# Fitting a nanobody to a ketosteroid isomerase-like protein

How does a binder grip a surface where acidic side chains lie among nonpolar ones, next to exposed backbone? This site on a ketosteroid isomerase-like protein from Actinomycetes poses that problem across a helix and its neighbouring strands. Covering nonpolar surface is generally favourable, but burying a charge or a backbone polar group without a partner carries a cost.

Target sequence: MKDARTAAEVFASHGEALGAEDLDALTANFADDAVIITPAGVKRGKEGARENFVQLFTDLPQAQWDMKTTELAGDIVFLEWEATSSKNNATHGVDTFVIRDGLIQAQTVRYALTPNA

Starting nanobody (VHH): QVQLQESGGGLVQPGGSLRLSCAASGFNIGFFAMSWVRQAPGEGREWVSDISAIGGSTFYADSVKGRFTIARDNVKNTLYLLMDSLKSDDTAVYYCARGAAGLPTRDLSDFDHWGQGTQVTVSS

The two are predicted to dock like this:
Amino acid sequence: MKDARTAAEVFASHGEALGAEDLDALTANFADDAVIITPAGVKRGKEGARENFVQLFTDLPQAQWDMKTTELAGDIVFLEWEATSSKNNATHGVDTFVIRDGLIQAQTVRYALTPNA
Amino acid sequence: QVQLQESGGGLVQPGGSLRLSCAASGFNIGFFAMSWVRQAPGEGREWVSDISAIGGSTFYADSVKGRFTIARDNVKNTLYLLMDSLKSDDTAVYYCARGAAGLPTRDLSDFDHWGQGTQVTVSS
């Protein structure tokens, strides 16, 4: 394609899909061979991403997201975040995205859940 | 559905201060560049300020630099414009706008969502 989306454009698309809890839109932003690393291990591709987001929305339904820190260096986006929801709150959220050719090629993610009473 | 709603406008004397708010719903403002744009009576729209999504960098038109401060609160999903040392030339309707594709822009055609506006009147 002539003009692949920039990292900032993919990040905005990711945020919109996240707020809408739109699994199809979320997974569309991942490369077919993406690598996704969490404390639970490694998952791959759009299917791996979908599994992670299904779990995320199960733990944090209709969350309100607080994007603490965002930084970009080359292809790498660093994100610190927290979230609140009716079921759990998340603290110490940290993601790293590698975004190349208009798609997320890699993501690492870690956060801590605390039941919301 | 993306919505932006401004508030906090009003009548103020020269030298006074106001804080404008823009409540966002349907998206998280932390993922998008957000801007303030104003329109004085009988004039075109003028870009005032923006804040980038990544890095949170702020930029201002020369006419407001040093007097206005753009800020956002991601928990409240709200954009702010803190206006100090107001002048009669600042009288305008102030709009909150979201950059298309999440990018900062000064090209008015590149905003994909606009608020309804809030009136600021600076008058002795």

Every structure and binding effect here is computed rather than measured. Residues are numbered sequentially along each chain, not by an antibody scheme.

At the start, the binder's CDR1 loop rests F31 and F32 against the target helix, while CDR2 uses I54 to span helix and strand and G55 to pair with the backbone of target T70. In CDR3, R98 forms a salt bridge with target E16. Framework residues N74 and V75 meet target M67 and D66, respectively. Each design is built on the running best and compared with it.

## 1. L103→E

If L103→E goes into the binder, is the complex predicted to be more or less stable? About equally stable.

In CDR3, leucine lies against target E9, whereas glutamate lies against target A8. The shift may keep two negative charges apart, but it brings no clear advantage. The starting design remains the running best.

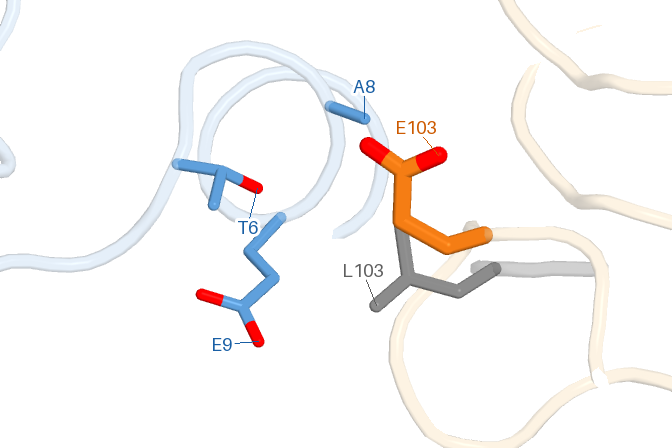
L103→E with target T6, A8 and E9; the old side chain is gray, the new one orange and the target residues blue. Throughout, dashed lines are the polar contacts of just the one model drawn; the discussion ignores those that don't recur across predictions.

## 2. A100→S

What happens to predicted affinity when A100→S is introduced? It rises sharply.

This CDR3 alanine has no steady target contact, and serine only grazes target A12. Elsewhere, binder L103 moves from target E9 to A8, and binder I54 loses target F11 and V77. The hydroxyl may favour a different loop shape, though the contacts alone do not explain so large a gain. A100→S is carried forward in the new running best.

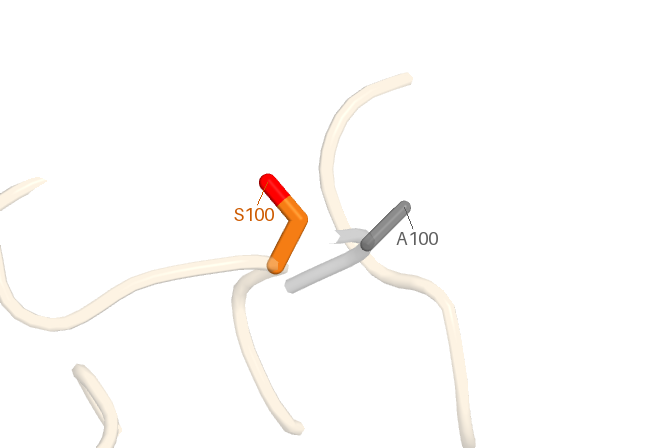
A100→S, with no target residue near enough to be drawn.

## 3. I54→T

For modelled binding, is I54→T an upgrade or a downgrade? A large downgrade.

In CDR2, isoleucine nestles among target A8, T70, E71 and L72. The threonine variant cannot be placed reliably, so its contacts are unknown. Threonine keeps the branched shape but is smaller and polar, which suggests that this spot needs nonpolar bulk. I54 stays.

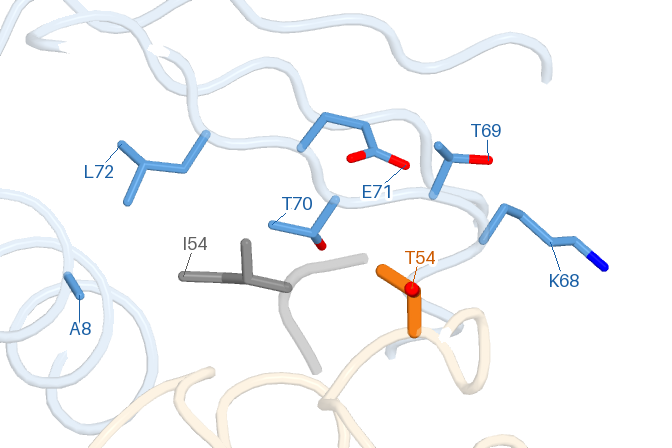
I54→T laid onto the earlier design's pose, with target A8, T70, E71 and L72.

## 4. L103→M

What is the predicted effect of L103→M on binding? Strongly negative.

Binder L103 now rests against target A8, which methionine only brushes. Both side chains are nonpolar, so the difference may lie in shape: compact, branched leucine could cover that small methyl group better than a flexible chain does. Leucine is retained.

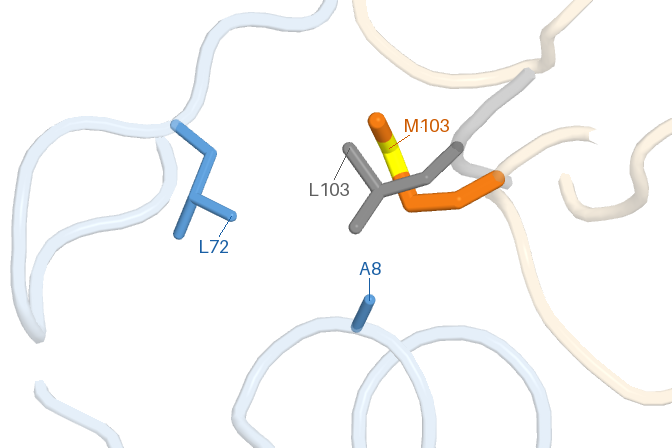
L103→M with target A8 and L72.

## 5. L103→E

If L103→E goes into the binder now that it carries S100, is the modelled complex more or less stable? Much less stable.

Leucine contacts target A8, while the glutamate variant has no dependable placement. The same substitution is neutral in design 1, so its cost depends on residue 100. Perhaps S100 positions the loop so that leucine's nonpolar contact matters more. The running best is unchanged.

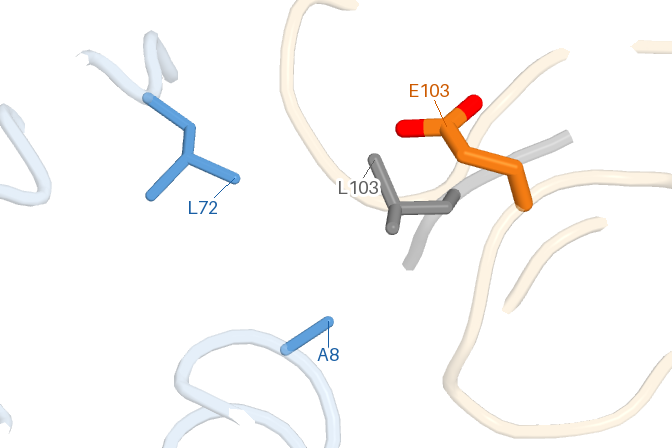
L103→E with target A8 and L72.

## 6. A53→N

What happens to computed affinity with A53→N? It falls steeply.

This CDR2 alanine only skims target T70. Asparagine hydrogen-bonds to the backbone of target A8, and its own backbone bonds to T70. Binder I54 regains target F11 and V77, but binder L103 loses A8. The new bonds may not repay that loss and the cost of stripping water from an amide. A53 stays.

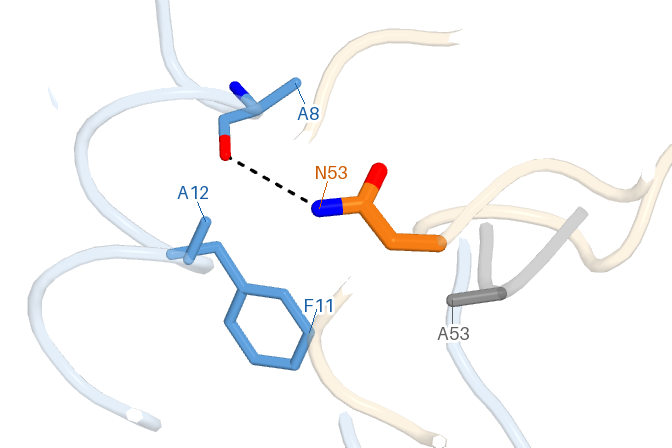
A53→N with target A8, F11 and A12.

## 7. A101→E

Is A101→E an upgrade or a downgrade for predicted binding? Neither; a sideways move.

Alanine and glutamate both sit against target A8 and E9 from this CDR3 position. An acid beside E9 might be expected to clash electrostatically, but glutamate may touch through its methylene groups and turn its charge toward water. The substitution is not carried forward.

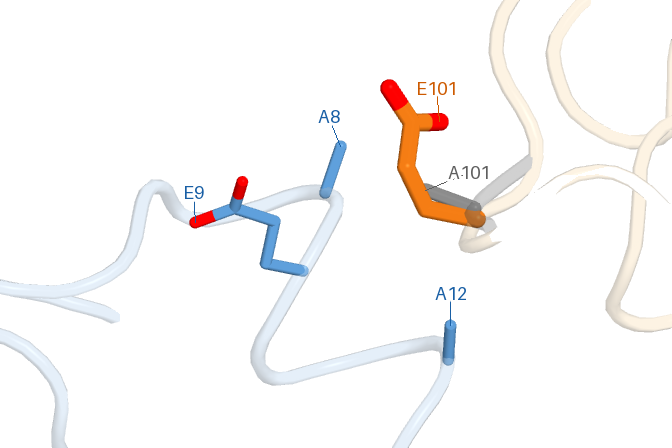
A101→E with target A8, E9 and A12.

## 8. G30→I

What is the computed effect of G30→I on binding? Strongly negative.

Glycine in CDR1 makes only glancing contact with target M67, and the isoleucine variant's position on the target is uncertain. A bulky, branched side chain may crowd the strand or distort the loop. Glycine stays.

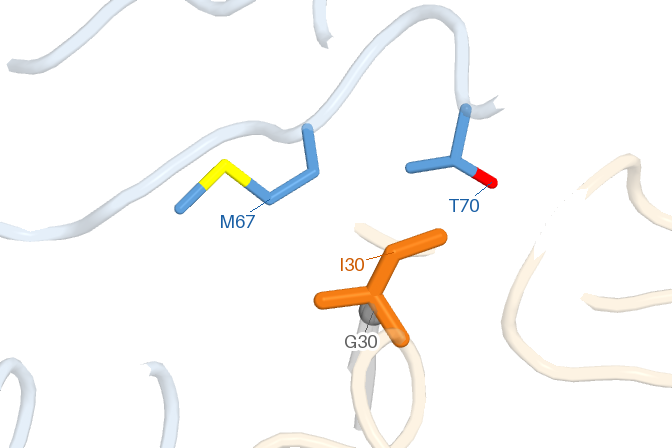
G30→I with target M67 and T70.

## 9. F32→W

With F32→W in the binder, is the complex expected to be more or less stable? Far less stable.

This CDR1 phenylalanine lies across A12 and E16 on the target helix. No trustworthy arrangement emerges for the tryptophan variant. Its larger ring system plausibly fits poorly where phenylalanine sits, so F32 is kept.

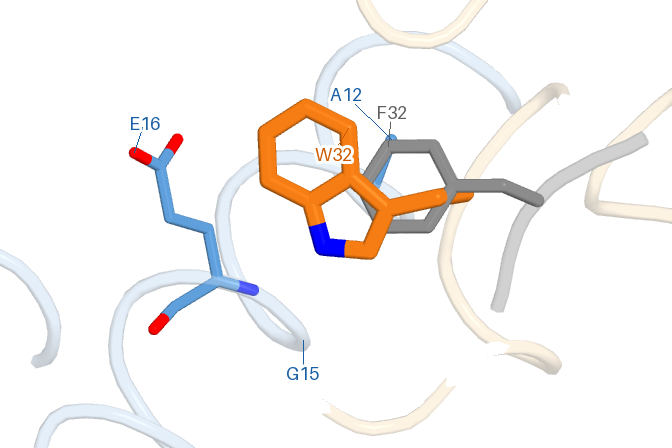
F32→W with target A12, G15 and E16.

## 10. F32→H

What happens to predicted affinity when F32→H is introduced? It drops sharply.

Histidine keeps phenylalanine's contact with target A12 but loses E16. Binder I54 gains target F11, while binder N74 stops leaning on target D66. Together with tryptophan, this smaller, more polar ring suggests that aromaticity is not enough: phenylalanine's size and nonpolar face both seem to count. F32 stays.

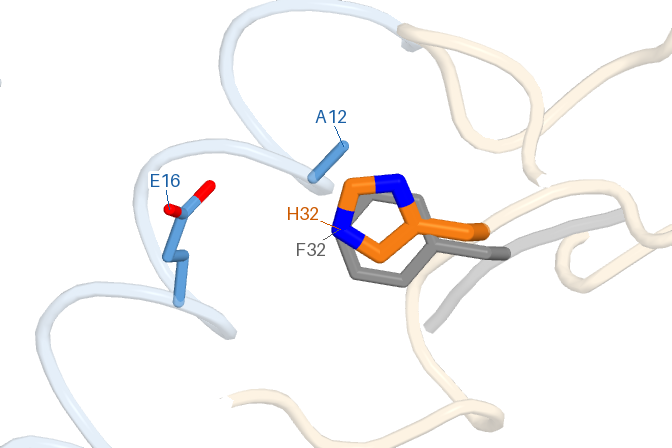
F32→H with target A12 and E16.

## 11. G55→N

For computed binding, is G55→N an upgrade or a downgrade? A major downgrade.

The backbone-to-backbone hydrogen bond between this CDR2 position and target T70 survives. Next door, however, binder I54 loses target A8 and T70 while gaining F11. Adding a side chain may reshape the turn and unseat its neighbour. Glycine is retained.

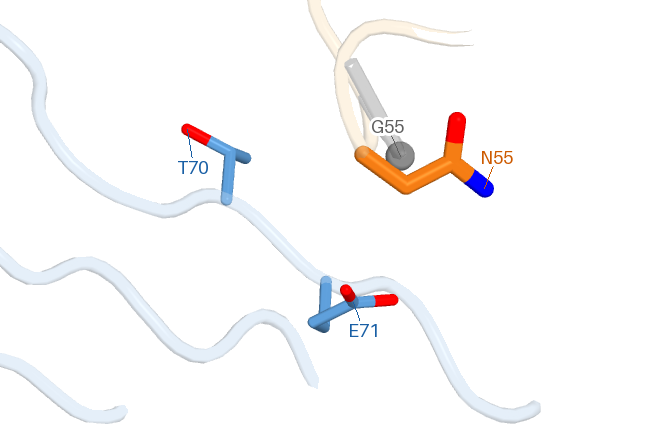
G55→N with target T70 and E71.

## 12. A101→T

What is the predicted effect of A101→T on binding? Positive.

Threonine meets target A8 and E9, just as alanine does, while binder I54 loses contact with target T70. With no new partner to explain the gain, one possibility is that a short, branched side chain fits the helix more snugly, its hydroxyl suiting the polar surroundings. T101 joins S100 in the running best.

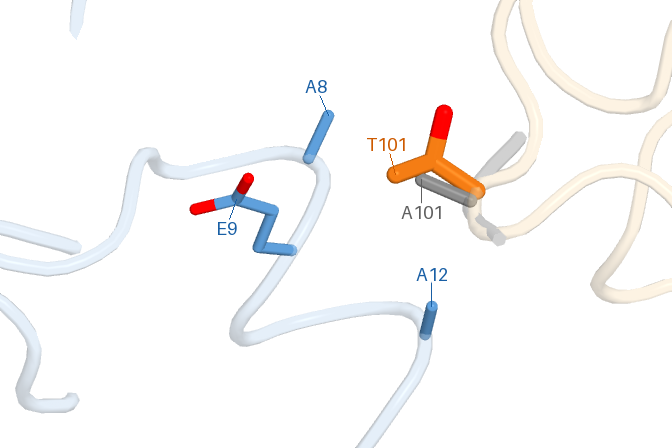
A101→T with target A8, E9 and A12.

## 13. G30→F

If G30→F goes into the binder, is the computed complex more or less stable? Much less stable.

Where glycine just reaches target M67, phenylalanine spreads over M67, K68, T69, T70 and L79. Yet binder N28 and N74 lose their packing against target W65 and D66, respectively. The ring may win its contacts by prying its neighbours off the strand. G30 stays.

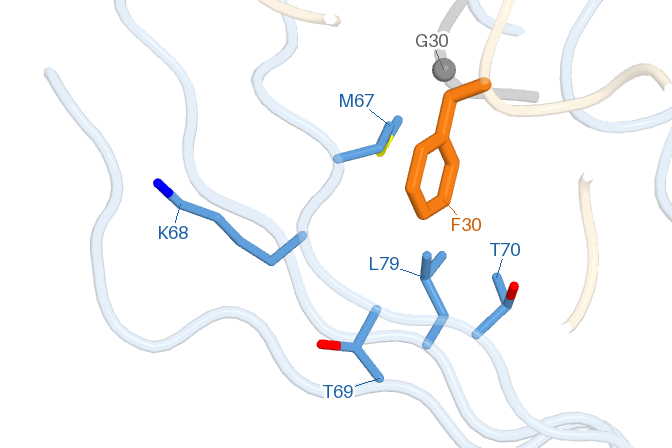
G30→F with target M67, K68, T69, T70 and L79.

## 14. T101→Y

What happens to modelled affinity with T101→Y? It falls.

Tyrosine touches the same target residues as threonine, A8 and E9, so the contacts do not explain the decline. The large ring finds no additional partner and may simply fit less neatly. Threonine remains.

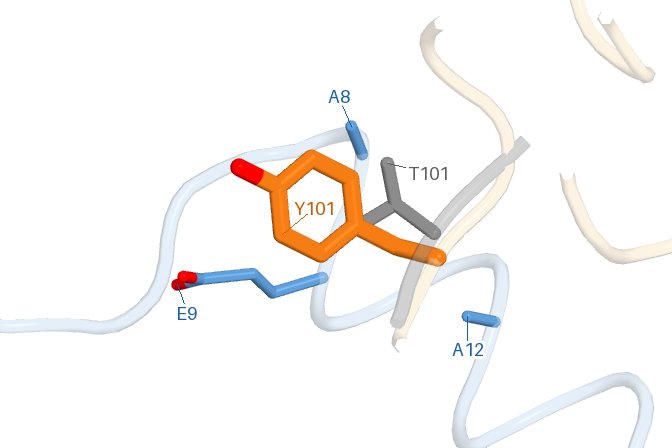
T101→Y with target A8, E9 and A12.

## 15. F31→Y

Is F31→Y an upgrade or a downgrade for predicted binding? A downgrade.

This CDR1 phenylalanine occupies a nonpolar patch formed by target F11, G15, L18 and M67. Tyrosine loses L18, and binder N28 and N74 no longer rest against target W65 and D66. The added hydroxyl probably suits this oily patch poorly and shifts the ring. F31 is kept.

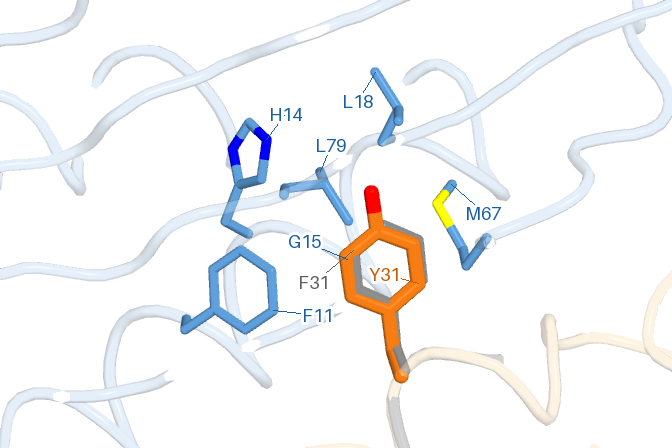
F31→Y with target F11, G15, L18 and M67.

## 16. G30→Y

What is the expected effect of G30→Y on binding? Strongly negative.

Glycine sits at the fringe of target M67, and the tyrosine variant cannot be positioned with confidence. The outcome matches those for isoleucine and phenylalanine, reinforcing the inference that bulk here disrupts the fit. The running best stands.

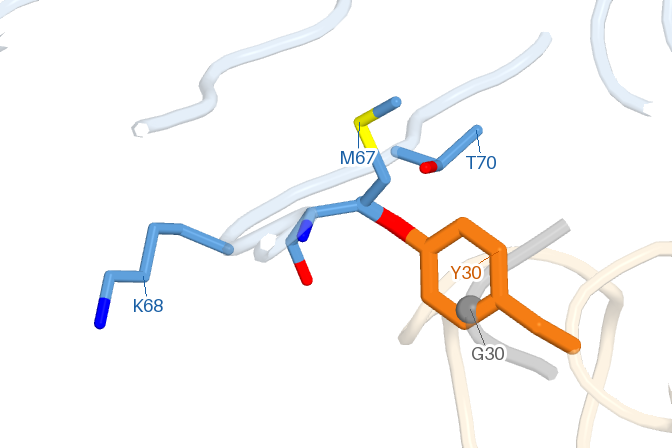
G30→Y with target M67, K68 and T70.

## 17. G30→S

With G30→S in the binder, is the complex predicted to be more or less stable? About equally stable.

Serine replaces glycine's faint touch on target M67 with hydrogen bonds to the backbones of W65 and M67, and lies against D66 and M67. Binder N28 gains hydrogen bonds to target Q64 and the W65 backbone, and binder I54 regains target T70. However, binder N74 loses its bond to the M67 backbone, and binder V75 leaves D66. A small side chain appears to fit, with gains and losses roughly cancelling. G30 is retained.

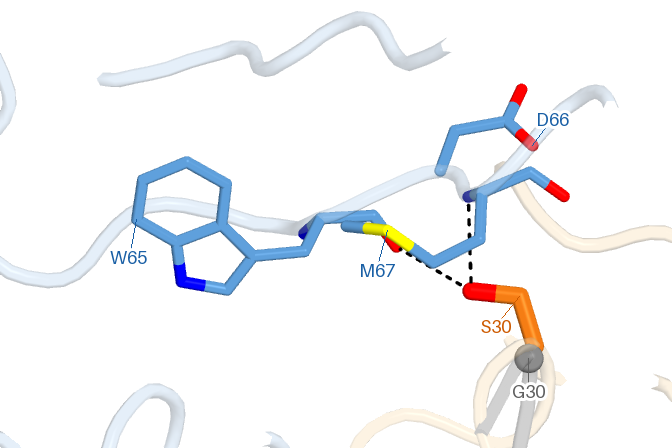
G30→S with target W65, D66 and M67.

## What this target wants from a binder

The best design overall carries A100→S and A101→T. It is predicted to bind far better than the starting nanobody, and its interface is modelled with confidence.

Final sequence: QVQLQESGGGLVQPGGSLRLSCAASGFNIGFFAMSWVRQAPGEGREWVSDISAIGGSTFYADSVKGRFTIARDNVKNTLYLLMDSLKSDDTAVYYCARGSTGLPTRDLSDFDHWGQGTQVTVSS

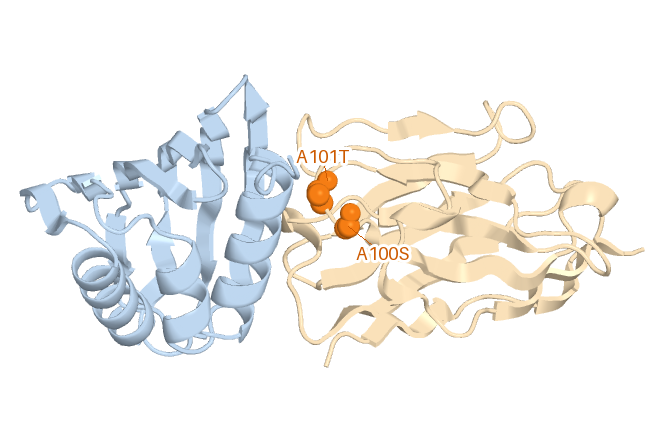
The whole final complex, with the target pale blue, the binder pale orange and the side chains changed by A100→S and A101→T as orange spheres.

The predictions favour well-fitted nonpolar side chains on the binder: F31 against target F11, G15, L18 and M67, F32 over target A12, I54 against target L72 and, once S100 is present, L103 on target A8. Near the helix they favour small hydroxyl-bearing residues in CDR3, serine at 100 and threonine at 101.

Polar links complete the modelled interface. Binder G55 pairs with the backbone of target T70, binder N74 bonds to the backbone of target M67, and binder R98 forms a salt bridge with target E16, although no substitution tests N74 or R98.

The predictions argue against bulk at binder position 30, tyrosine at 101, asparagine at 53 or 55, and larger or more polar replacements for the nonpolar anchors. They favour preserving the fit of neighbouring residues over simply adding contacts.